Interviewer: The target is tyrosyl-DNA phosphodiesterase 2-like from Lagopus leucura: SSYHSVENSIPVLFHVQVNISGNELCLMTSHLESTRDHSKERMKQLQIVLNKMQEESESTTVIFGGDTNLRDSEVAKVGGLPKNVTDIWEFLGKPQHCRYTWDTSSNTNLRLESKCKLRFDRLYFRPAAEGGHIIPQNMDLIGLEKLDCGRFPSDHWGLLCRFDVIL

The starting nanobody, numbered sequentially along its chain: QVQLVESGGGLVQAGGSLRLSCAASGIISGINIMGWYRQAPGKERELVAGILIGLDTPYYADSVKGRFTISRDNAKNTVYLQMNSLKPEDTAVYYCAARLGGRRGFNYWGQGTQVTVSS

Backbone model:
């Protein structure tokens, strides 16, 4: 499950444009550089993602989701999120039941003895400037049930976010 | 647990302006949207404007875009609706509303304030 991009200065960023009931939406995903030792590269990748989110039309709602491998201190070191971008988990009131997506004590795929819980998987949200009509409602963990082979689907828990379309 | 108190409604001639206020009190830390809805007699309640708390991103119904402005006090307990270029069609009871994070729809509503626009 460890990942190392051949293009360390530029993350692999996938995005798609969608229209929902007349509302333009851009969905983005990426996997940022893993491990403690690659913090500088990861922070540069974060800035690239945030810049890409800002490049979308102001009329488009932009949602980024991915395995960011971020620690909160790294977000602080890059100066925090732009004022028009929020971490969905924080926007929803920091619900504890879906805080940690990497959890060595509950996900046995990891096979690690030290107990560690980290919020590596994150969703960022930039509403449309003049039509914040697609708005996060709630968030839950997924992937918590073992497959028939006795392993979880991933060594990370997944996130499911539901949105309201207002109007 | 959250109380919303509107003020600023009244009678105004077409082309005029009014400013509505909504003061929130109680346990407000979980609110992530505040906004305004209105209801004219015999019609369904409709969105006027809203603002995403923290992000401070406004949104407006098409019928009021360019004429109405929603804003929030930096003390963060009061939202305002500046209504300019008022039309008789804007006549309604205006309600302040708030949404708690994690909940669908608006969970708290004010008592409403009457706005009447005479021709």
């Amino acid at each position: 499950s460890s990942y190392h991009s051949v293009e360390n200065s530029i993350p692999v960023l996938f995005h798609v444009q969608v229209n929902i009931s007349g509302n333009e939406l851009c969905l983005m995903t990426s996997h940022l550089e893993s491990t403690r030792d690659h913090s500088k590269e990861r922070m540069k990748q974060l800035q690239i993602v945030l810049n890409k989110m800002q490049e979308e039309s102001e009329s488009t709602t932009v949602i980024f989701g991915g395995d960011t491998n971020l620690r909160d201190s790294e977000v602080a070191k890059v100066g925090g999120l732009p004022k028009n971008v929020t971490d969905i988990w924080e926007f929803l009131g920091k619900p504890q039941h879906c805080r940690y997506t990497w959890d060595t004590s509950s996900n046995t795929n990891l096979r690690l003895e030290s107990k560690c819980k980290l919020r590596f998987d994150r969703l960022y949200f930039r509403p449309a400037a003049e039509g914040g009509h697609i708005i996060p409602q709630n968030m839950d963990l997924i992937g918590l049930e073992k497959l028939d082979c006795g392993r979880f689907p991933s060594d990370h828990w997944g996130l499911l976010c539901r949105f309201d379309v207002i109007l | 647990q959250v109380q919303l108190v509107e003020s600023g409604g009244g009678l105004v001639q077409a082309g005029g302006s009014l400013r509505l206020s909504c003061a929130a009190s109680g346990i407000i830390s979980g609110i992530n949207i505040m906004g305004w809805y209105r209801q004219a007699p015999g019609k369904e309640r409709e969105l006027v404007a809203g603002i995403l708390i923290g992000l401070d991103t406004p949104y407006y119904a098409d019928s009021v875009k360019g004429r109405f402005t929603i804003s929030r006090d930096n003390a963060k307990n009061t939202v305002y609706l500046q209504m300019n270029s008022l039309k008789p069609e804007d006549t309604a009871v205006y309600y302040c509303a708030a949404r708690l994070g994690g909940r669908r729809g608006f969970n708290y509503w004010g008592q409403g304030t009457q706005v009447t626009v005479s021709s």

Designer: Every structure and binding outcome here is a computational prediction, with no assay behind it.

Interviewer: The first candidate carries N32P in CDR1, with L52P and L55Y in CDR2. Is it predicted to bind more tightly than the start?

Designer: No, predicted binding is far weaker, with no reliable pose. Originally, binder N32 rests on target F91, L52 on target P127 and I135, and L55 among target N84, V85, T86, F91, F125 and P127. Prolines could distort the loops and tyrosine could crowd that patch, but their effects can't be separated. The start remains our template.

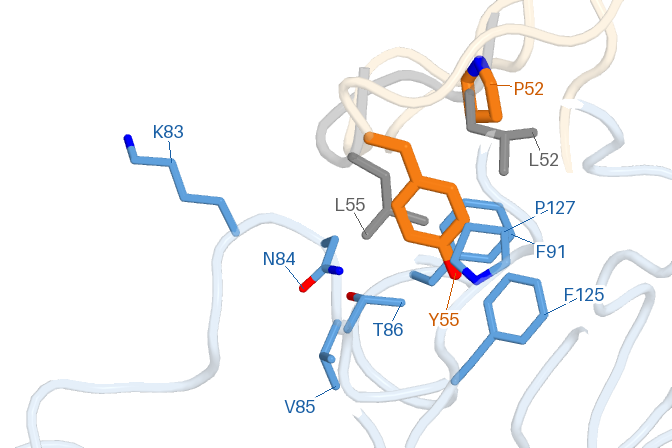
L55Y and L52P overlaid on the earlier pose near target T86, F91, F125 and P127, with old side chains gray, new ones orange and target residues blue. Only one of the repeated predictions is pictured each time, with dashes for its possible hydrogen bonds; the discussion ignores those that don't recur across predictions.

Interviewer: Does G101A, in CDR3, disrupt association with the target?

Designer: No, modelled association improves, and this becomes the template. Alanine only grazes target L92, as glycine does. Elsewhere, binder L52 and T57 gain target G132, though other contacts lapse, including binder Y59 with target I166. Alanine may steady the loop; its own contact doesn't explain the gain.

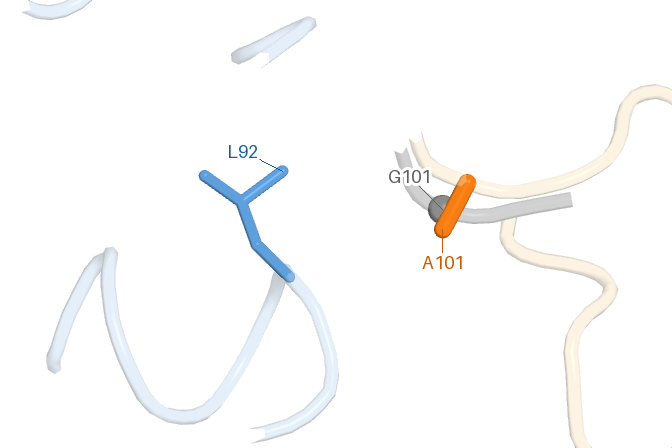
G101A beside target L92.

Interviewer: If the binder carried G102Q, next along CDR3, would binding get stronger?

Designer: No, predicted binding stays about the same, so the template stands. Glutamine keeps glycine's backbone hydrogen bond with target Q137, packs against target P95 and N138, and bonds to the target's M139 backbone. However, binder T57 loses target G131 and G132, so gains and losses may cancel.

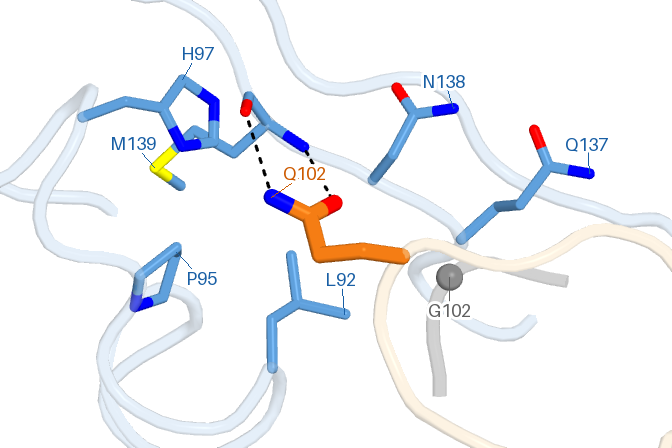
G102Q with target P95, Q137, N138 and M139.

Interviewer: Is L52I together with R103S, in CDR3, expected to enhance or reduce affinity?

Designer: It's expected to enhance it, and both carry forward. Isoleucine keeps leucine's contacts with target G132 and I135 and adds target F91, so its branching may suit this hydrophobic surface. Position 103 hardly meets the target either way. Binder framework residue Y37 also gains a hydrogen bond to the target's L167 backbone. Neither swap can take sole credit.

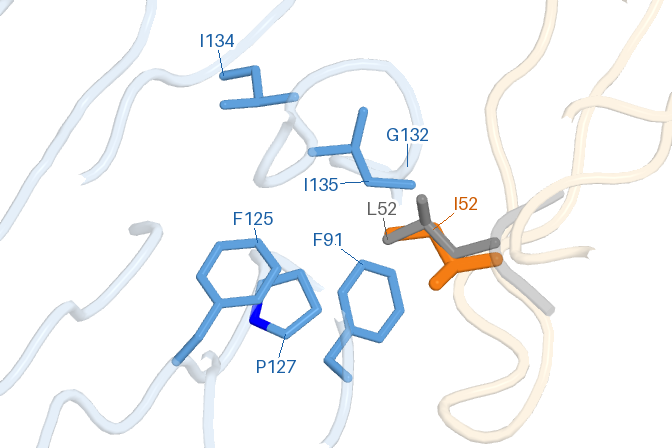
L52I among target F91, G132 and I135.

Interviewer: With A101P and F106L, both in CDR3, is predicted binding tighter?

Designer: No, it's much weaker, and no trustworthy pose emerges. In the template, which we keep, binder A101 now lies against target L92 and binder F106 against target I166. Proline may force an unsuitable bend, or leucine may fall short of the ring's reach.

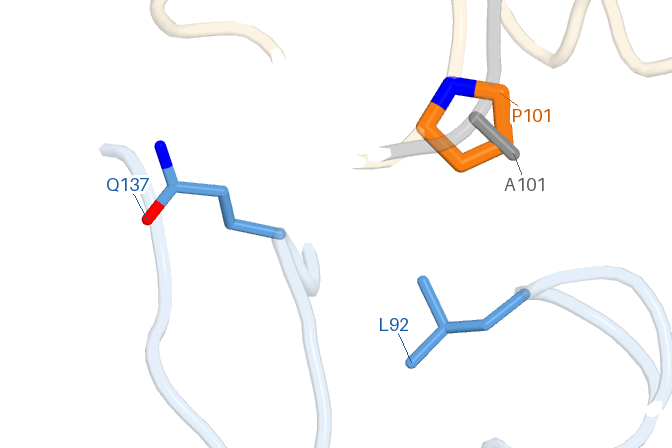
A101P near target L92 and Q137.

Interviewer: Does combining I33A in CDR1 with I52V and Y59M in CDR2 disrupt association?

Designer: Yes, predicted association weakens, so all are dropped. Binder I33 covers target I135 and I166, whereas alanine only brushes I135. Valine keeps isoleucine's partners, and methionine retains target G132 and H133 while adding I166. Lost hydrophobic bulk at 33 is a plausible cause, though it isn't isolated, and binder Y37 also loses its hydrogen bond.

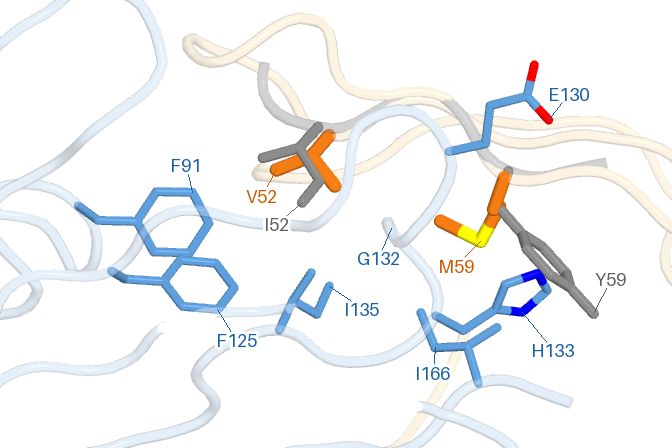
I52V and Y59M with target F91, G132, H133, I135 and I166.

Interviewer: If CDR2 carried T57N alone, would binding get stronger?

Designer: No, it's predicted to weaken sharply, leaving no dependable pose. Binder T57, which stays, nestles against P127, G131 and G132 in a target loop. Asparagine replaces a compact, branched side chain with a more polar amide, which probably fits that close approach poorly.

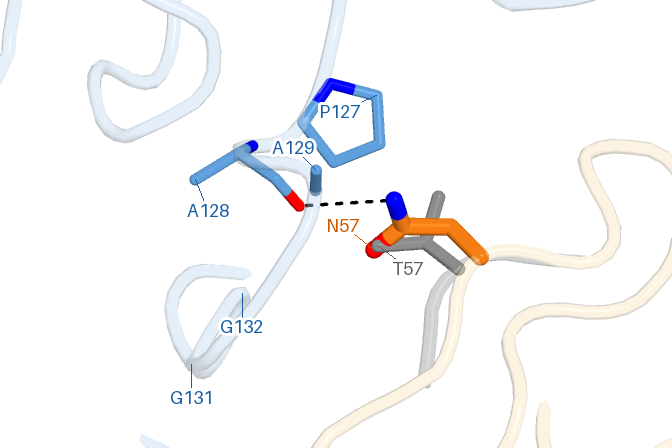
T57N beside target P127, G131 and G132.

Interviewer: Are R104P and F106A, in CDR3, expected to raise or lower affinity?

Designer: They're expected to lower it greatly, with no credible pose, so neither stays. Binder R104 only skims target Q137 and D164, so proline's cost could lie in constraining the backbone. Alanine removes the ring that meets target I166. Either could be responsible.

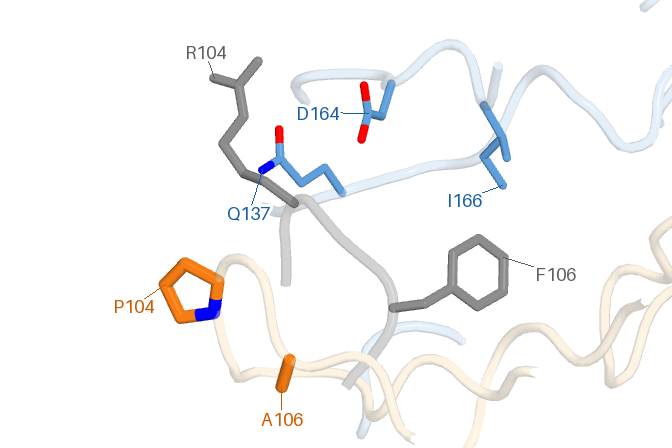
R104P and F106A overlaid on the earlier pose near target Q137, D164 and I166.

Interviewer: G102Q returns, now on the template containing I52 and S103. Is predicted binding tighter?

Designer: Yes, and it joins the template. Glutamine preserves a backbone hydrogen bond to target Q137, and this time packs on target L92 and bonds to its backbone, with no losses elsewhere. The swap was neutral earlier, so its value seems to depend on the surrounding binder residues.

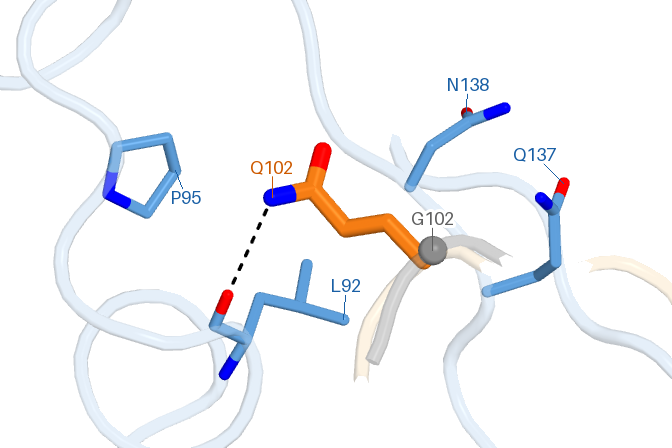
G102Q with target L92, P95, Q137 and N138.

Interviewer: Do I52S, S103G and F106W together disrupt association?

Designer: Yes, severely in the prediction, and the template is unchanged. Serine at 52 loses target F91 and scarcely reaches G132 and I135, while binder L55 slips off target N84 and V85. Tryptophan still meets target I166, and position 103 remains peripheral. I suspect the small polar serine leaves hydrophobic surface uncovered, although a looser or bulkier CDR3 could contribute.

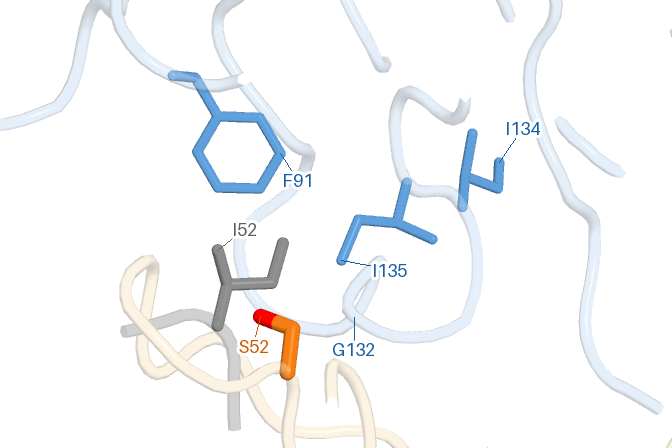
I52S near target F91, G132 and I135.

Interviewer: If the binder carried N32K and T57S, would binding get stronger?

Designer: No, modelled binding falls steeply and no pose is convincing, so both are discarded. Lysine brings a charge to where binder N32 meets target F91. Serine lacks the methyl group of binder T57, beside target P127, G131 and G132. That fits a need for threonine's shape, as T57N suggests, but lysine confounds the comparison.

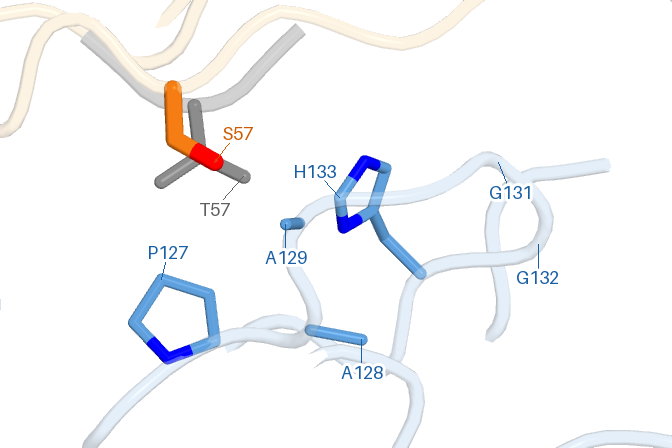
T57S beside target P127, G131 and G132.

Interviewer: Is R99H, in CDR3, expected to enhance or reduce affinity?

Designer: It's expected to reduce it drastically, with no reliable placement on the target. Binder R99 packs against target D164 and forms a salt bridge with it. Histidine is shorter and mostly uncharged at neutral pH, so it probably can't sustain that pairing. Arginine stays.

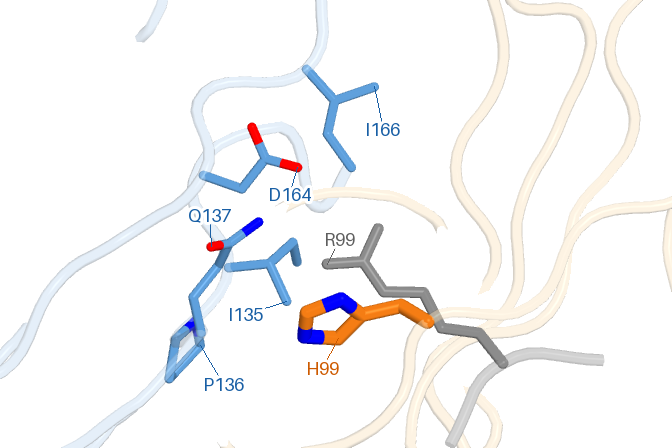
R99H near target Q137 and D164.

Interviewer: With I33L, Y59F and R104Y, is the binder predicted to hold more tightly?

Designer: Yes, and all enter the template. Leucine at 33 preserves packing on target I135 and I166. Phenylalanine at 59 keeps target G132 and H133 and adds I166, perhaps sitting more comfortably without the hydroxyl. Tyrosine at 104 packs on and hydrogen-bonds to target Q137, which arginine only skims. The credit belongs to the set.

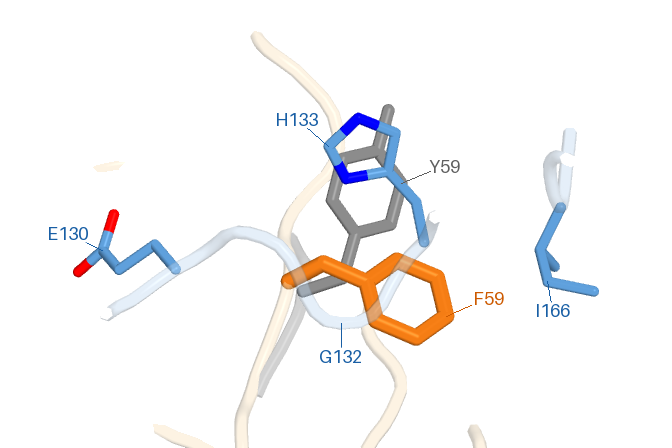
Y59F with target G132, H133 and I166.

Interviewer: Does the combination of I52L, F59Y and Y104I disrupt association?

Designer: Yes, the predicted loss is large, so we keep the template. Leucine at 52 trades target F91 for P127, tyrosine at 59 loses target I166, and isoleucine at 104 can't form the side-chain hydrogen bond to target Q137. Binder Y37's bond disappears too. Earlier templates tolerate L52 and Y59, so the damage may come from position 104 or from accumulated losses.

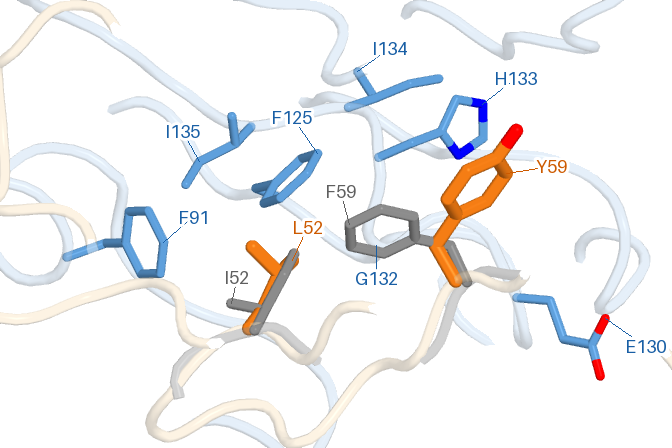
I52L and F59Y with target F91, G132, H133 and I135.

Interviewer: If the binder carried P58R in CDR2, with R99E and F106L, would binding get stronger?

Designer: No, it's predicted to weaken greatly, and none is kept. Arginine at 58 loses proline's backbone hydrogen bond with target G132, and leucine at 106 makes no steady contact, giving up target I166. Glutamate at 99 bonds to target Q137 but replaces the salt bridge with a like charge near target D164. Repulsion probably contributes, consistent with R99H pointing to a need for positive charge.

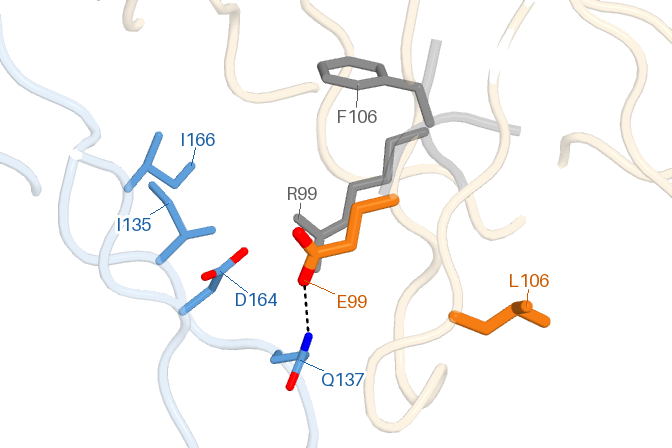
R99E and F106L near target Q137, D164 and I166.

Interviewer: Which design comes out best overall?

Designer: The one carrying I33L, L52I, Y59F, G101A, G102Q, R103S and R104Y. It has a confidently modelled interface and is predicted to bind far better than the start: QVQLVESGGGLVQAGGSLRLSCAASGIISGINLMGWYRQAPGKERELVAGIIIGLDTPFYADSVKGRFTISRDNAKNTVYLQMNSLKPEDTAVYYCAARLAQSYGFNYWGQGTQVTVSS

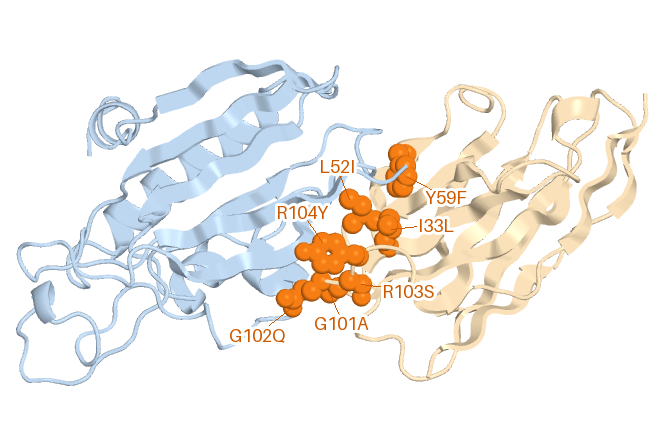
The final complex, with the target pale blue, the binder pale orange and side chains that differ from the start as orange spheres.

Interviewer: What does this target want from a binder?

Designer: The predictions favor hydrophobic coverage supported by well-placed polar contacts. Binder L33, I52, F59 and F106 cover target F91, I135 and I166 between them, while binder L55 sits by target F125 and P127. Binder T57 and the P58 backbone fit the target loop around G132. In CDR3, they favor arginine at 99 opposite target D164, alanine at 101 and, in this setting, glutamine at 102 by target L92, and tyrosine at 104 against target Q137.

The clearest things to avoid, each shown by a lone swap, are histidine at 99 and asparagine at 57. Candidates that shrink 33 or 52, replace N32 or F106, put an acid at 99 or introduce loop prolines also fare poorly in the predictions, though those swaps always come in combinations, so their individual costs remain uncertain.